Engineer: The target is a bacterial DUF3553 domain-containing protein: MIEERGYRLYLRREERVRHRDYPEWGTGRVVETRESSVPGGACFVLVRFSDGQERLFFNDLNDTRCCYYTGILRCLVSLL

The starting minibinder is: MSELERLKSLFESVKITLSFVAERIEALERYIERARKAGDDEERRKAIKEYNEFRDIQHFLQDLGEEIKKEIKEAEKQ

Predicted complex (target, then binder):
């Protein structure tokens, strides 16, 4: 079974996020996505937080290390 | 109905649909976590696929809404 990379990702470029357990990081923005060219390879996001730090997270929902499972949450952004 | 009124009505429809899509995405997120904790890998993978399908729909609607907003602003200049 081939798993398509776009059908397993949690976060996309420009997404706003926060960390449940580290509110002091502030709001983060996904500035880069990194996907292995190898099927089943690791997927990462680089997130720039308002505390000035860039942090790298796993981004594949099929991966038990995915940042969703470790506390990264999408911020809801209204169209208006 | 004027063209401006049609555009505003369409924009409201897009907003309502986005609200529904956003709620479905959030429900899928919760279901993915429940399935992961239960060790139900088949249900988790199905929910992940559906999550991304709705995320694609969400992004399409956001782009459409932005286009309609631009058309409204242009029509208001007339």
């Amino acid at each position: 079974m081939i798993e398509e990379r776009g059908y397993r990702l949690y976060l996309r470029r420009e997404e706003r996020v926060r960390h449940r357990d580290y509110p002091e990081w502030g709001t983060g923005r996904v500035v880069e996505t990194r996907e292995s060219s190898v099927p089943g390879g690791a997927c990462f996001v680089l997130v720039r937080f308002s505390d000035g730090q860039e942090r790298l997270f796993f981004n594949d929902l099929n991966d038990t290390r995915c940042c969703y499972y470790t506390g990264i949450l999408r911020c809801l952004v209204s169209l208006l | 109905m004027s063209e401006l009124e049609r555009l505003k009505s369409l924009f409201e429809s897009v907003k309502i649909t986005l609200s529904f899509v956003a709620e479905r995405i959030e429900a899928l997120e919760r279901y993915i976590e429940r399935a992961r904790k239960a060790g139900d890998d088949e249900e988790r993978r199905k929910a992940i696929k559906e999550y991304n399908e709705f995320r694609d729909i969400q992004h399409f609607l956001q782009d459409l809404g932005e286009e309609i907003k631009k058309e409204i602003k242009e029509a208001e200049k007339q």

Analyst: All structures and binding outcomes here are computed predictions, not measurements.

Engineer: Binder Arg36 rests on target Tyr69, and binder Gln62 grazes target Val77 and Leu79. Is a variant with Arg36 to His and Gln62 to Leu a stronger binder?

Analyst: No, it is predicted to be about equivalent, so the starting design remains our reference. His36 meets target Thr64 and Tyr69, and Leu62 settles against Val77 and Leu79. Contacts with target Leu61, Leu76 and Leu80 are lost elsewhere, which may cancel the added packing.

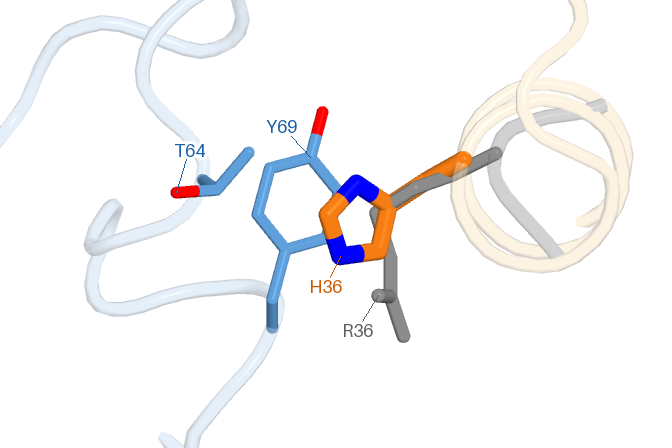
Arg36 to His near target Thr64 and Tyr69, with the old side chain gray, the new one orange and target residues blue. Dashes in these pictures mark polar contacts in a single prediction; the discussion ignores those that don't recur across predictions.

Engineer: Binder Asn52, in helix 2, lies against target Tyr7 and hydrogen-bonds to Arg12 and the backbone of Tyr7 and Leu9. Does Asn52 to Gln give better affinity?

Analyst: No, predicted affinity is far poorer, and no reliable binding arrangement emerges. Glutamine keeps the amide but is one carbon longer, probably too long for that set of hydrogen bonds.

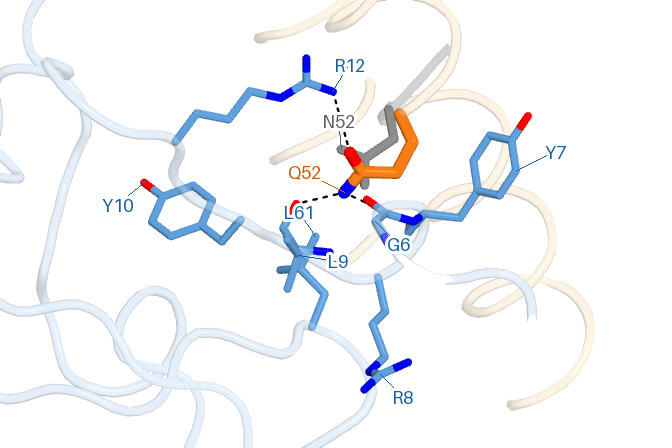
Asn52 to Gln near target Tyr7, Leu9 and Arg12.

Engineer: Would ordering Asn52 to Asp, at that same hydrogen-bonding position, give me a better binder?

Analyst: No, the prediction is a far worse binder, again with no dependable pose. Aspartate matches asparagine's size, but its charged side chain cannot donate hydrogen bonds, which the target backbone may require.

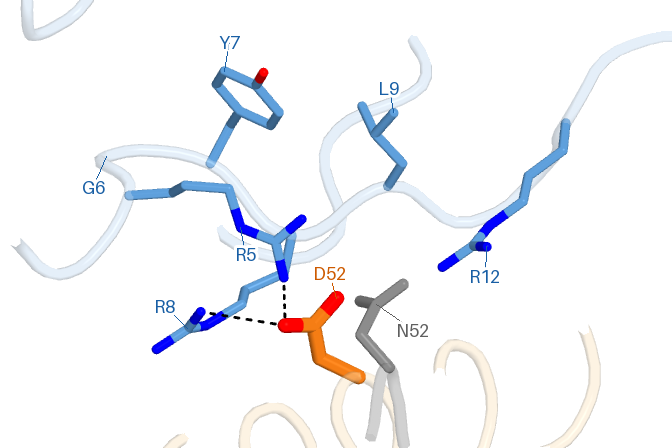
Asn52 to Asp near target Tyr7, Leu9 and Arg12.

Engineer: Binder Arg30 brushes target Tyr68, and binder Asp56 forms a salt bridge with target Arg12. Can Arg30 to Glu with Asp56 to Glu out-bind the reference?

Analyst: No, it is predicted to fall short. Glu30 stays peripheral, Glu56 has no steady partner, and binder Asn52 loses its bonds to Arg12. The longer acid may unsettle that arginine, though the two mutations' effects cannot be separated.

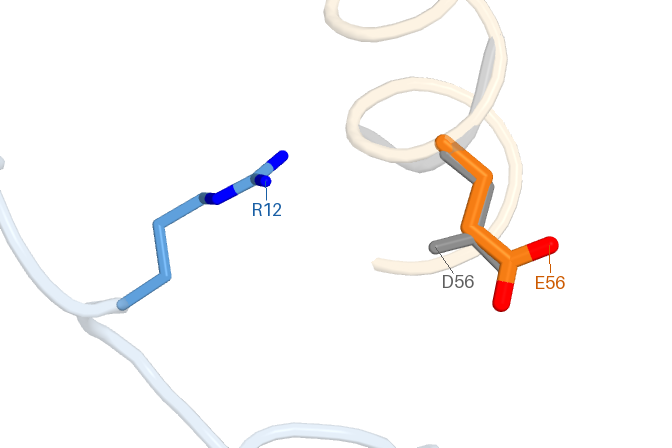
Asp56 to Glu near target Arg12.

Engineer: Binder Glu33, in helix 1, only skims target Tyr68 and Tyr69. Is the Glu33 to Met variant a stronger binder?

Analyst: Yes, it is predicted to be stronger and becomes the reference. Met33 packs against both tyrosines, and binder Gln62 gains contact with target Leu79. A flexible, nonpolar side chain probably suits these aromatic rings better than a carboxylate, which is costly to remove from water.

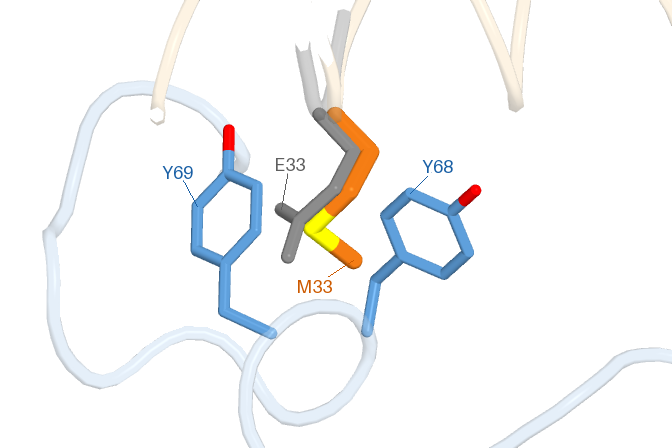
Glu33 to Met near target Tyr68 and Tyr69.

Engineer: Does Arg30 to His, where the binder brushes target Tyr68, give better affinity?

Analyst: No, computed affinity is about equal, so Arg30 stays. Histidine also makes only glancing contact, suggesting that this position contributes little. Binder Gln62 loses its packing against target Leu79 without evident cost.

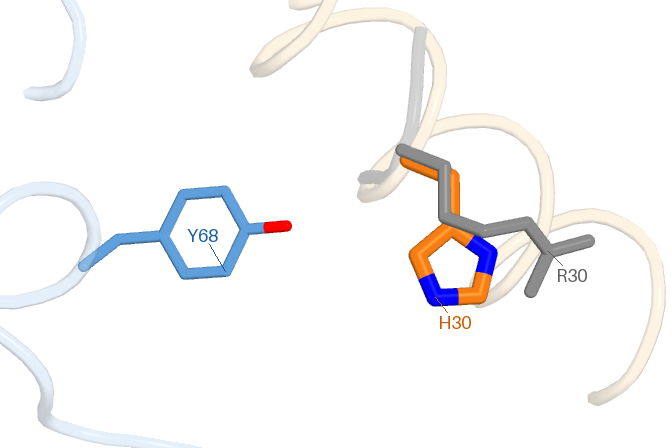
Arg30 to His near target Tyr68.

Engineer: In helix 2, Ile48 sits against target Arg8 and Leu61, and binder Glu53 against target Tyr7. Would ordering Ile48 to Leu with Glu53 to Leu give me a better binder?

Analyst: No, expect a far worse one, with no reliable placement on the target. Leucine branches farther from the backbone than isoleucine and may fit poorly at 48, but losing the charged residue at 53 could also be responsible.

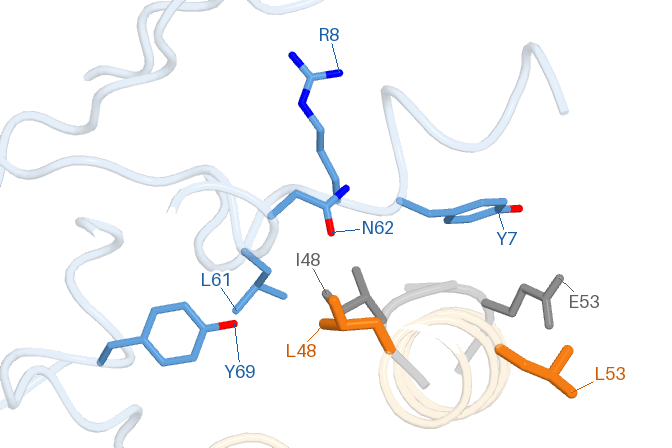
Ile48 to Leu and Glu53 to Leu near target Tyr7, Arg8 and Leu61.

Engineer: Binder Ile32 contacts target Tyr69, and binder Glu66 contacts target Leu80. Can Ile32 to Met with Glu66 to Phe out-bind the reference?

Analyst: No, its modelled binding falls short. Met32 meets target Leu61 instead of Tyr69, Phe66 hardly reaches Leu80, and binder Gln62 loses its packing against target Leu79. Hydrophobic side chains seem to help only where their shape fits, though either mutation could account for the loss.

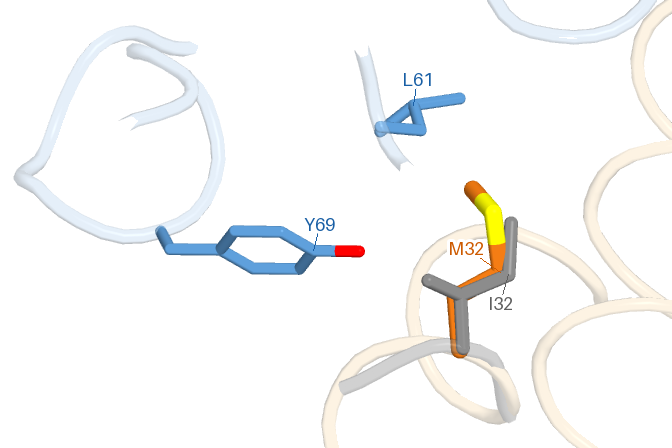
Ile32 to Met near target Leu61 and Tyr69.

Engineer: Binder Arg45 grazes target Asn62, while binder Ile48 rests on target Arg8 and Leu61. Is Arg45 to Lys with Ile48 to Val a stronger binder?

Analyst: Yes, it is predicted to be stronger, and both mutations join the reference. Each new residue keeps its predecessor's contacts. Binder Ile32 now reaches target Leu61, while binder Arg44 loses its bond to that leucine's backbone. Valine retains isoleucine's branching with less bulk and may allow a closer fit, but Lys45 could share the credit.

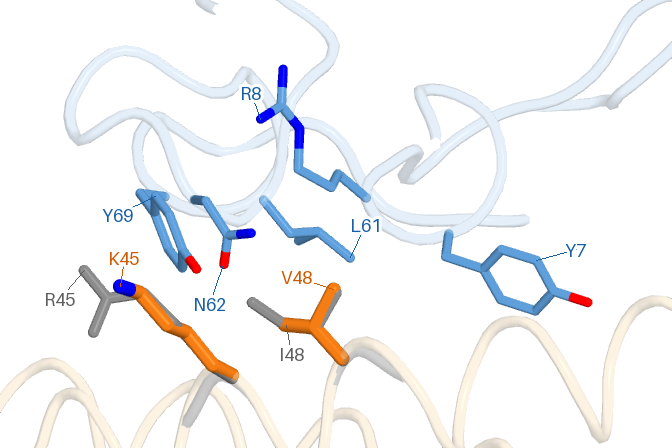
Ile48 to Val and Arg45 to Lys near target Arg8, Leu61 and Asn62.

Engineer: Binder Glu29 pairs with target Arg74 and bonds through its backbone to target Tyr68. Binder Asn52 still holds target Tyr7, Leu9 and Arg12. Does Glu29 to Asn with Asn52 to Gln give better affinity?

Analyst: No, predicted affinity is far poorer, with no trustworthy pose. Gln52 alone is already damaging in the starting design, so any extra cost of removing the charge at 29 is unclear.

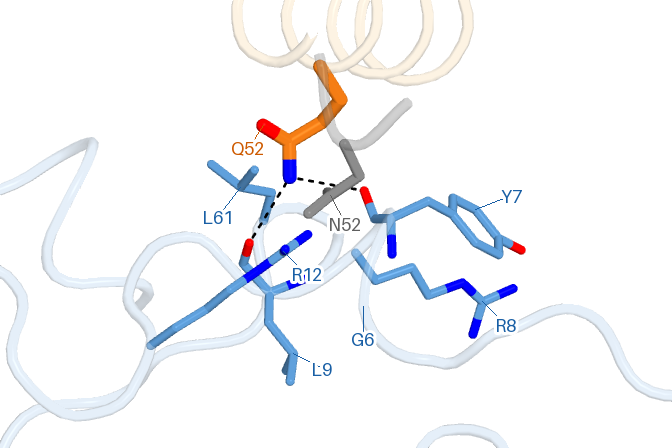
Asn52 to Gln near target Tyr7, Leu9 and Arg12.

Engineer: Suppose Asn52 to Gln comes instead with Glu66 to Phe, at a position now just skimming target Leu79 and Leu80. Would ordering that give me a better binder?

Analyst: No, it is modelled as a worse binder. Gln52 lies against target Gly6 and Tyr7 and keeps the Leu9 backbone bond, but lacks the bonds to Tyr7 and Arg12. Phe66 only grazes Leu80. The thinner hydrogen-bond network is a plausible cause.

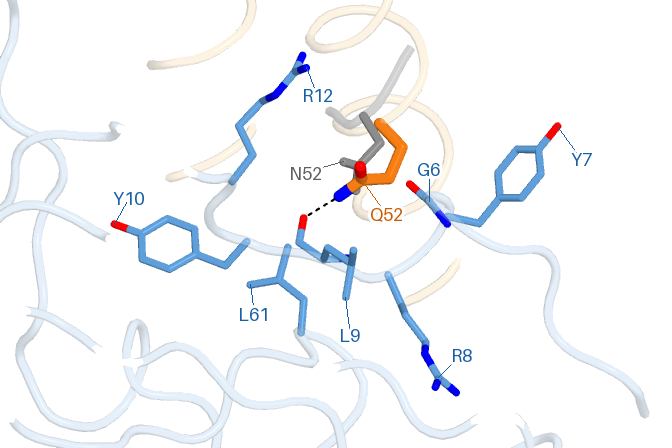
Asn52 to Gln near target Gly6, Tyr7, Leu9 and Arg12.

Engineer: Binder His59, in helix 2, leans on target Arg12. Can the His59 to Ala variant out-bind the reference?

Analyst: Yes, the prediction says it can, and it becomes the reference. Ala59 makes no steady contact itself. However, binder Arg55 now lies against Arg12 and bonds to the backbone of target Tyr10, while binder Gln62 reaches target Leu80. Removing the ring may give Arg55, one helical turn away, room to settle.

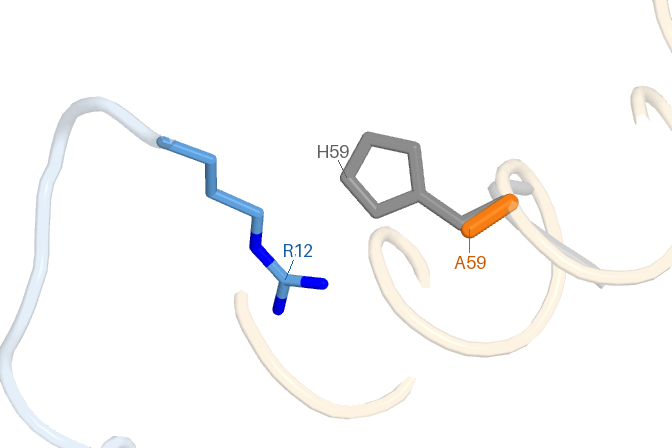
His59 to Ala near target Arg12.

Engineer: Binder Tyr51 packs against target Tyr10 and Leu61 and hydrogen-bonds to the Tyr10 backbone. Binder Glu71 has no steady target contact. Is Tyr51 to Trp with Glu71 to Arg a stronger binder?

Analyst: No, it is predicted to be far weaker. Trp51 adds contact with target Leu9 but loses the Tyr10 bond, and binder Asn52 loses its bond to Leu9. The larger ring may disturb this network, although the charge reversal at 71 could also matter.

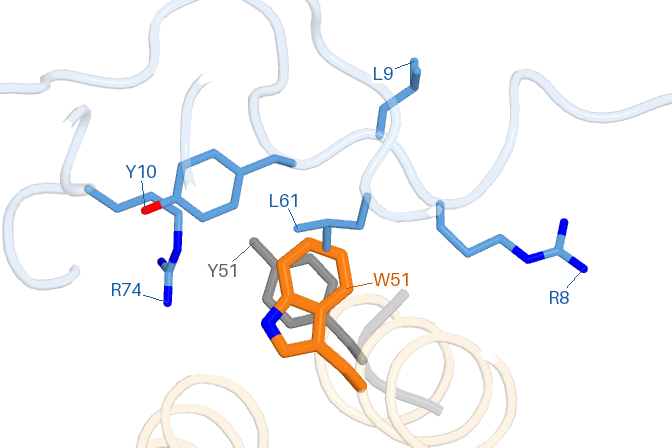
Tyr51 to Trp near target Leu9, Tyr10 and Leu61.

Engineer: Does Tyr51 to Trp give better affinity alongside Ala22 to Gln, at a helix 1 position with no steady target contact?

Analyst: No, computed affinity is poorer than the reference's. Gln22 reaches target Leu76, but the same backbone bonds to target Tyr10 and Leu9 disappear. The added contact apparently cannot make up for them.

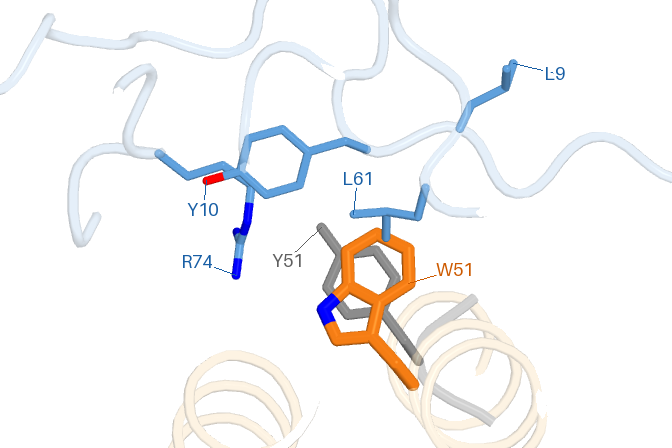
Tyr51 to Trp near target Leu9, Tyr10, Leu61 and Arg74.

Engineer: Binder Lys15, in helix 1, lies against target Leu80. Would ordering Lys15 to Ile give me a better binder?

Analyst: No, expect a far worse binder, without a reliable pose. That single contact does not explain so large a drop.

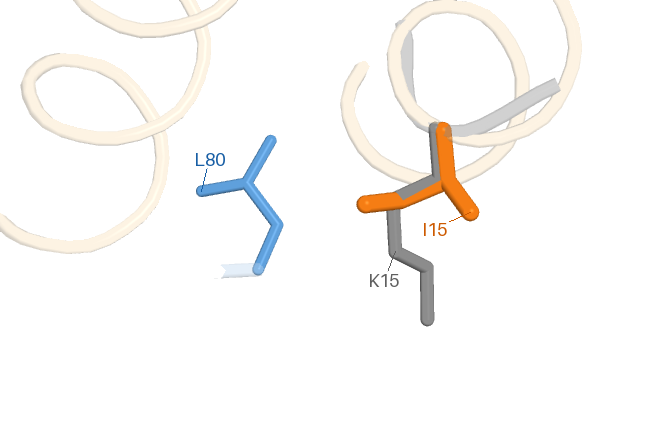
Lys15 to Ile near target Leu80, with the variant laid onto the earlier design's pose.

Engineer: Can Tyr51 to Trp alone, replacing the residue that engages target Tyr10 and Leu61, out-bind the reference?

Analyst: No, it is predicted to fall short. Trp51 packs against target Leu9, Tyr10 and Leu61 without the Tyr10 backbone bond, and binder Ile32 loses contact with Leu61. Binder Arg36 and Arg44 gain bonds to the target backbone, apparently too little to compensate. All three tryptophan variants suggest that tyrosine's hydroxyl and smaller ring fit better.

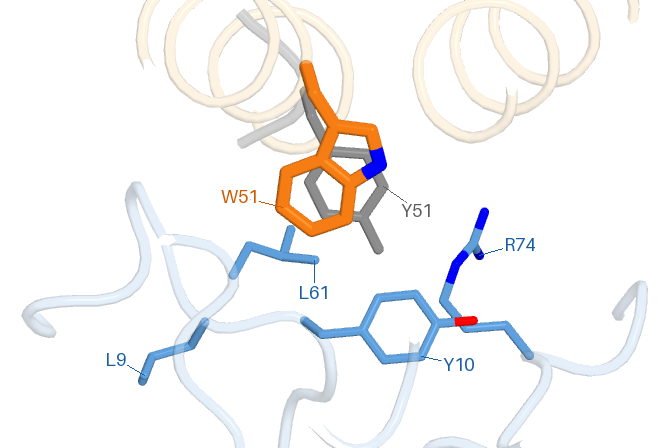
Tyr51 to Trp near target Leu9, Tyr10 and Leu61.

Engineer: Binder Asn52 bonds to target Leu9 and Arg12. Binder Arg55 pairs with target Glu15 and bonds to the Tyr10 backbone, close to the target's positive Arg12 and Arg74. Is Asn52 to His with Arg55 to His a stronger binder?

Analyst: No, it is predicted to be far weaker, with no dependable placement. A ring at 52 may not reproduce asparagine's bonds, and a shorter, mostly neutral histidine at 55 would probably forfeit the salt bridge. Either could be responsible.

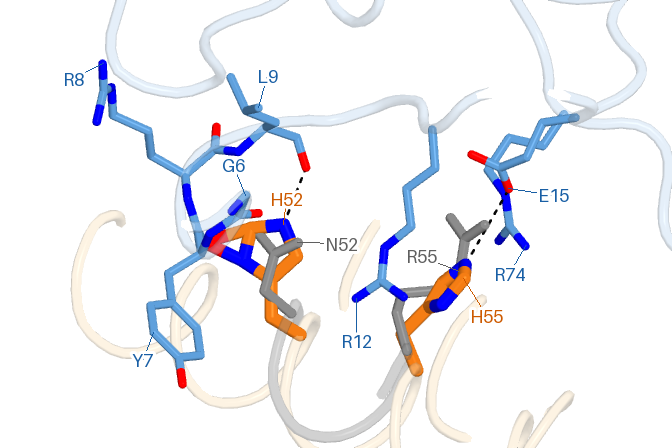
Asn52 to His and Arg55 to His near target Leu9, Arg12, Glu15 and Arg74.

Engineer: Which design comes out best overall?

Analyst: The one carrying Glu33 to Met, Arg45 to Lys, Ile48 to Val and His59 to Ala. It has a confidently modelled interface and is predicted to bind far better than the start: MSELERLKSLFESVKITLSFVAERIEALERYIMRARKAGDDEERKKAVKEYNEFRDIQAFLQDLGEEIKKEIKEAEKQ

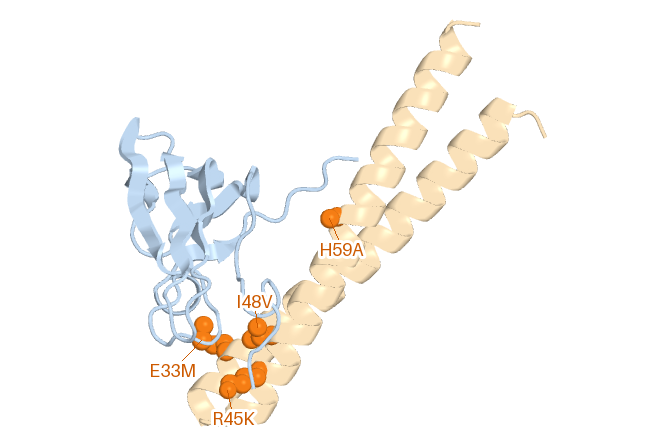
The final complex, with the target pale blue, the binder pale orange and side chains that differ from the start as orange spheres.

Engineer: What does this target want from a binder?

Analyst: The predictions favor a precise polar core on helix 2: Tyr51 bonding to the target's Tyr10 backbone, and Asn52 to its Leu9 backbone and Arg12. Beside them, binder Arg55 and Asp56 pair with target Glu15 and Arg12 respectively, and a small residue at 59 seems to leave useful room.

They also favor nonpolar side chains shaped to fit: Met33 on target Tyr68 and Tyr69, and binder Ile32 and Val48 around target Leu61, with valine's benefit seen only alongside Lys45. Binder Glu29 keeps a salt bridge to target Arg74, while binder Phe11, Lys15, Leu18, Gln62 and Glu66 gather around target Leu80.

They argue against Gln or Asp at binder position 52, Trp at 51 and Ile at 15. His at 52 or 55, Glu at 56, Leu at 48, Met at 32 and Phe at 66 also deserve caution, though that evidence comes only from paired mutations.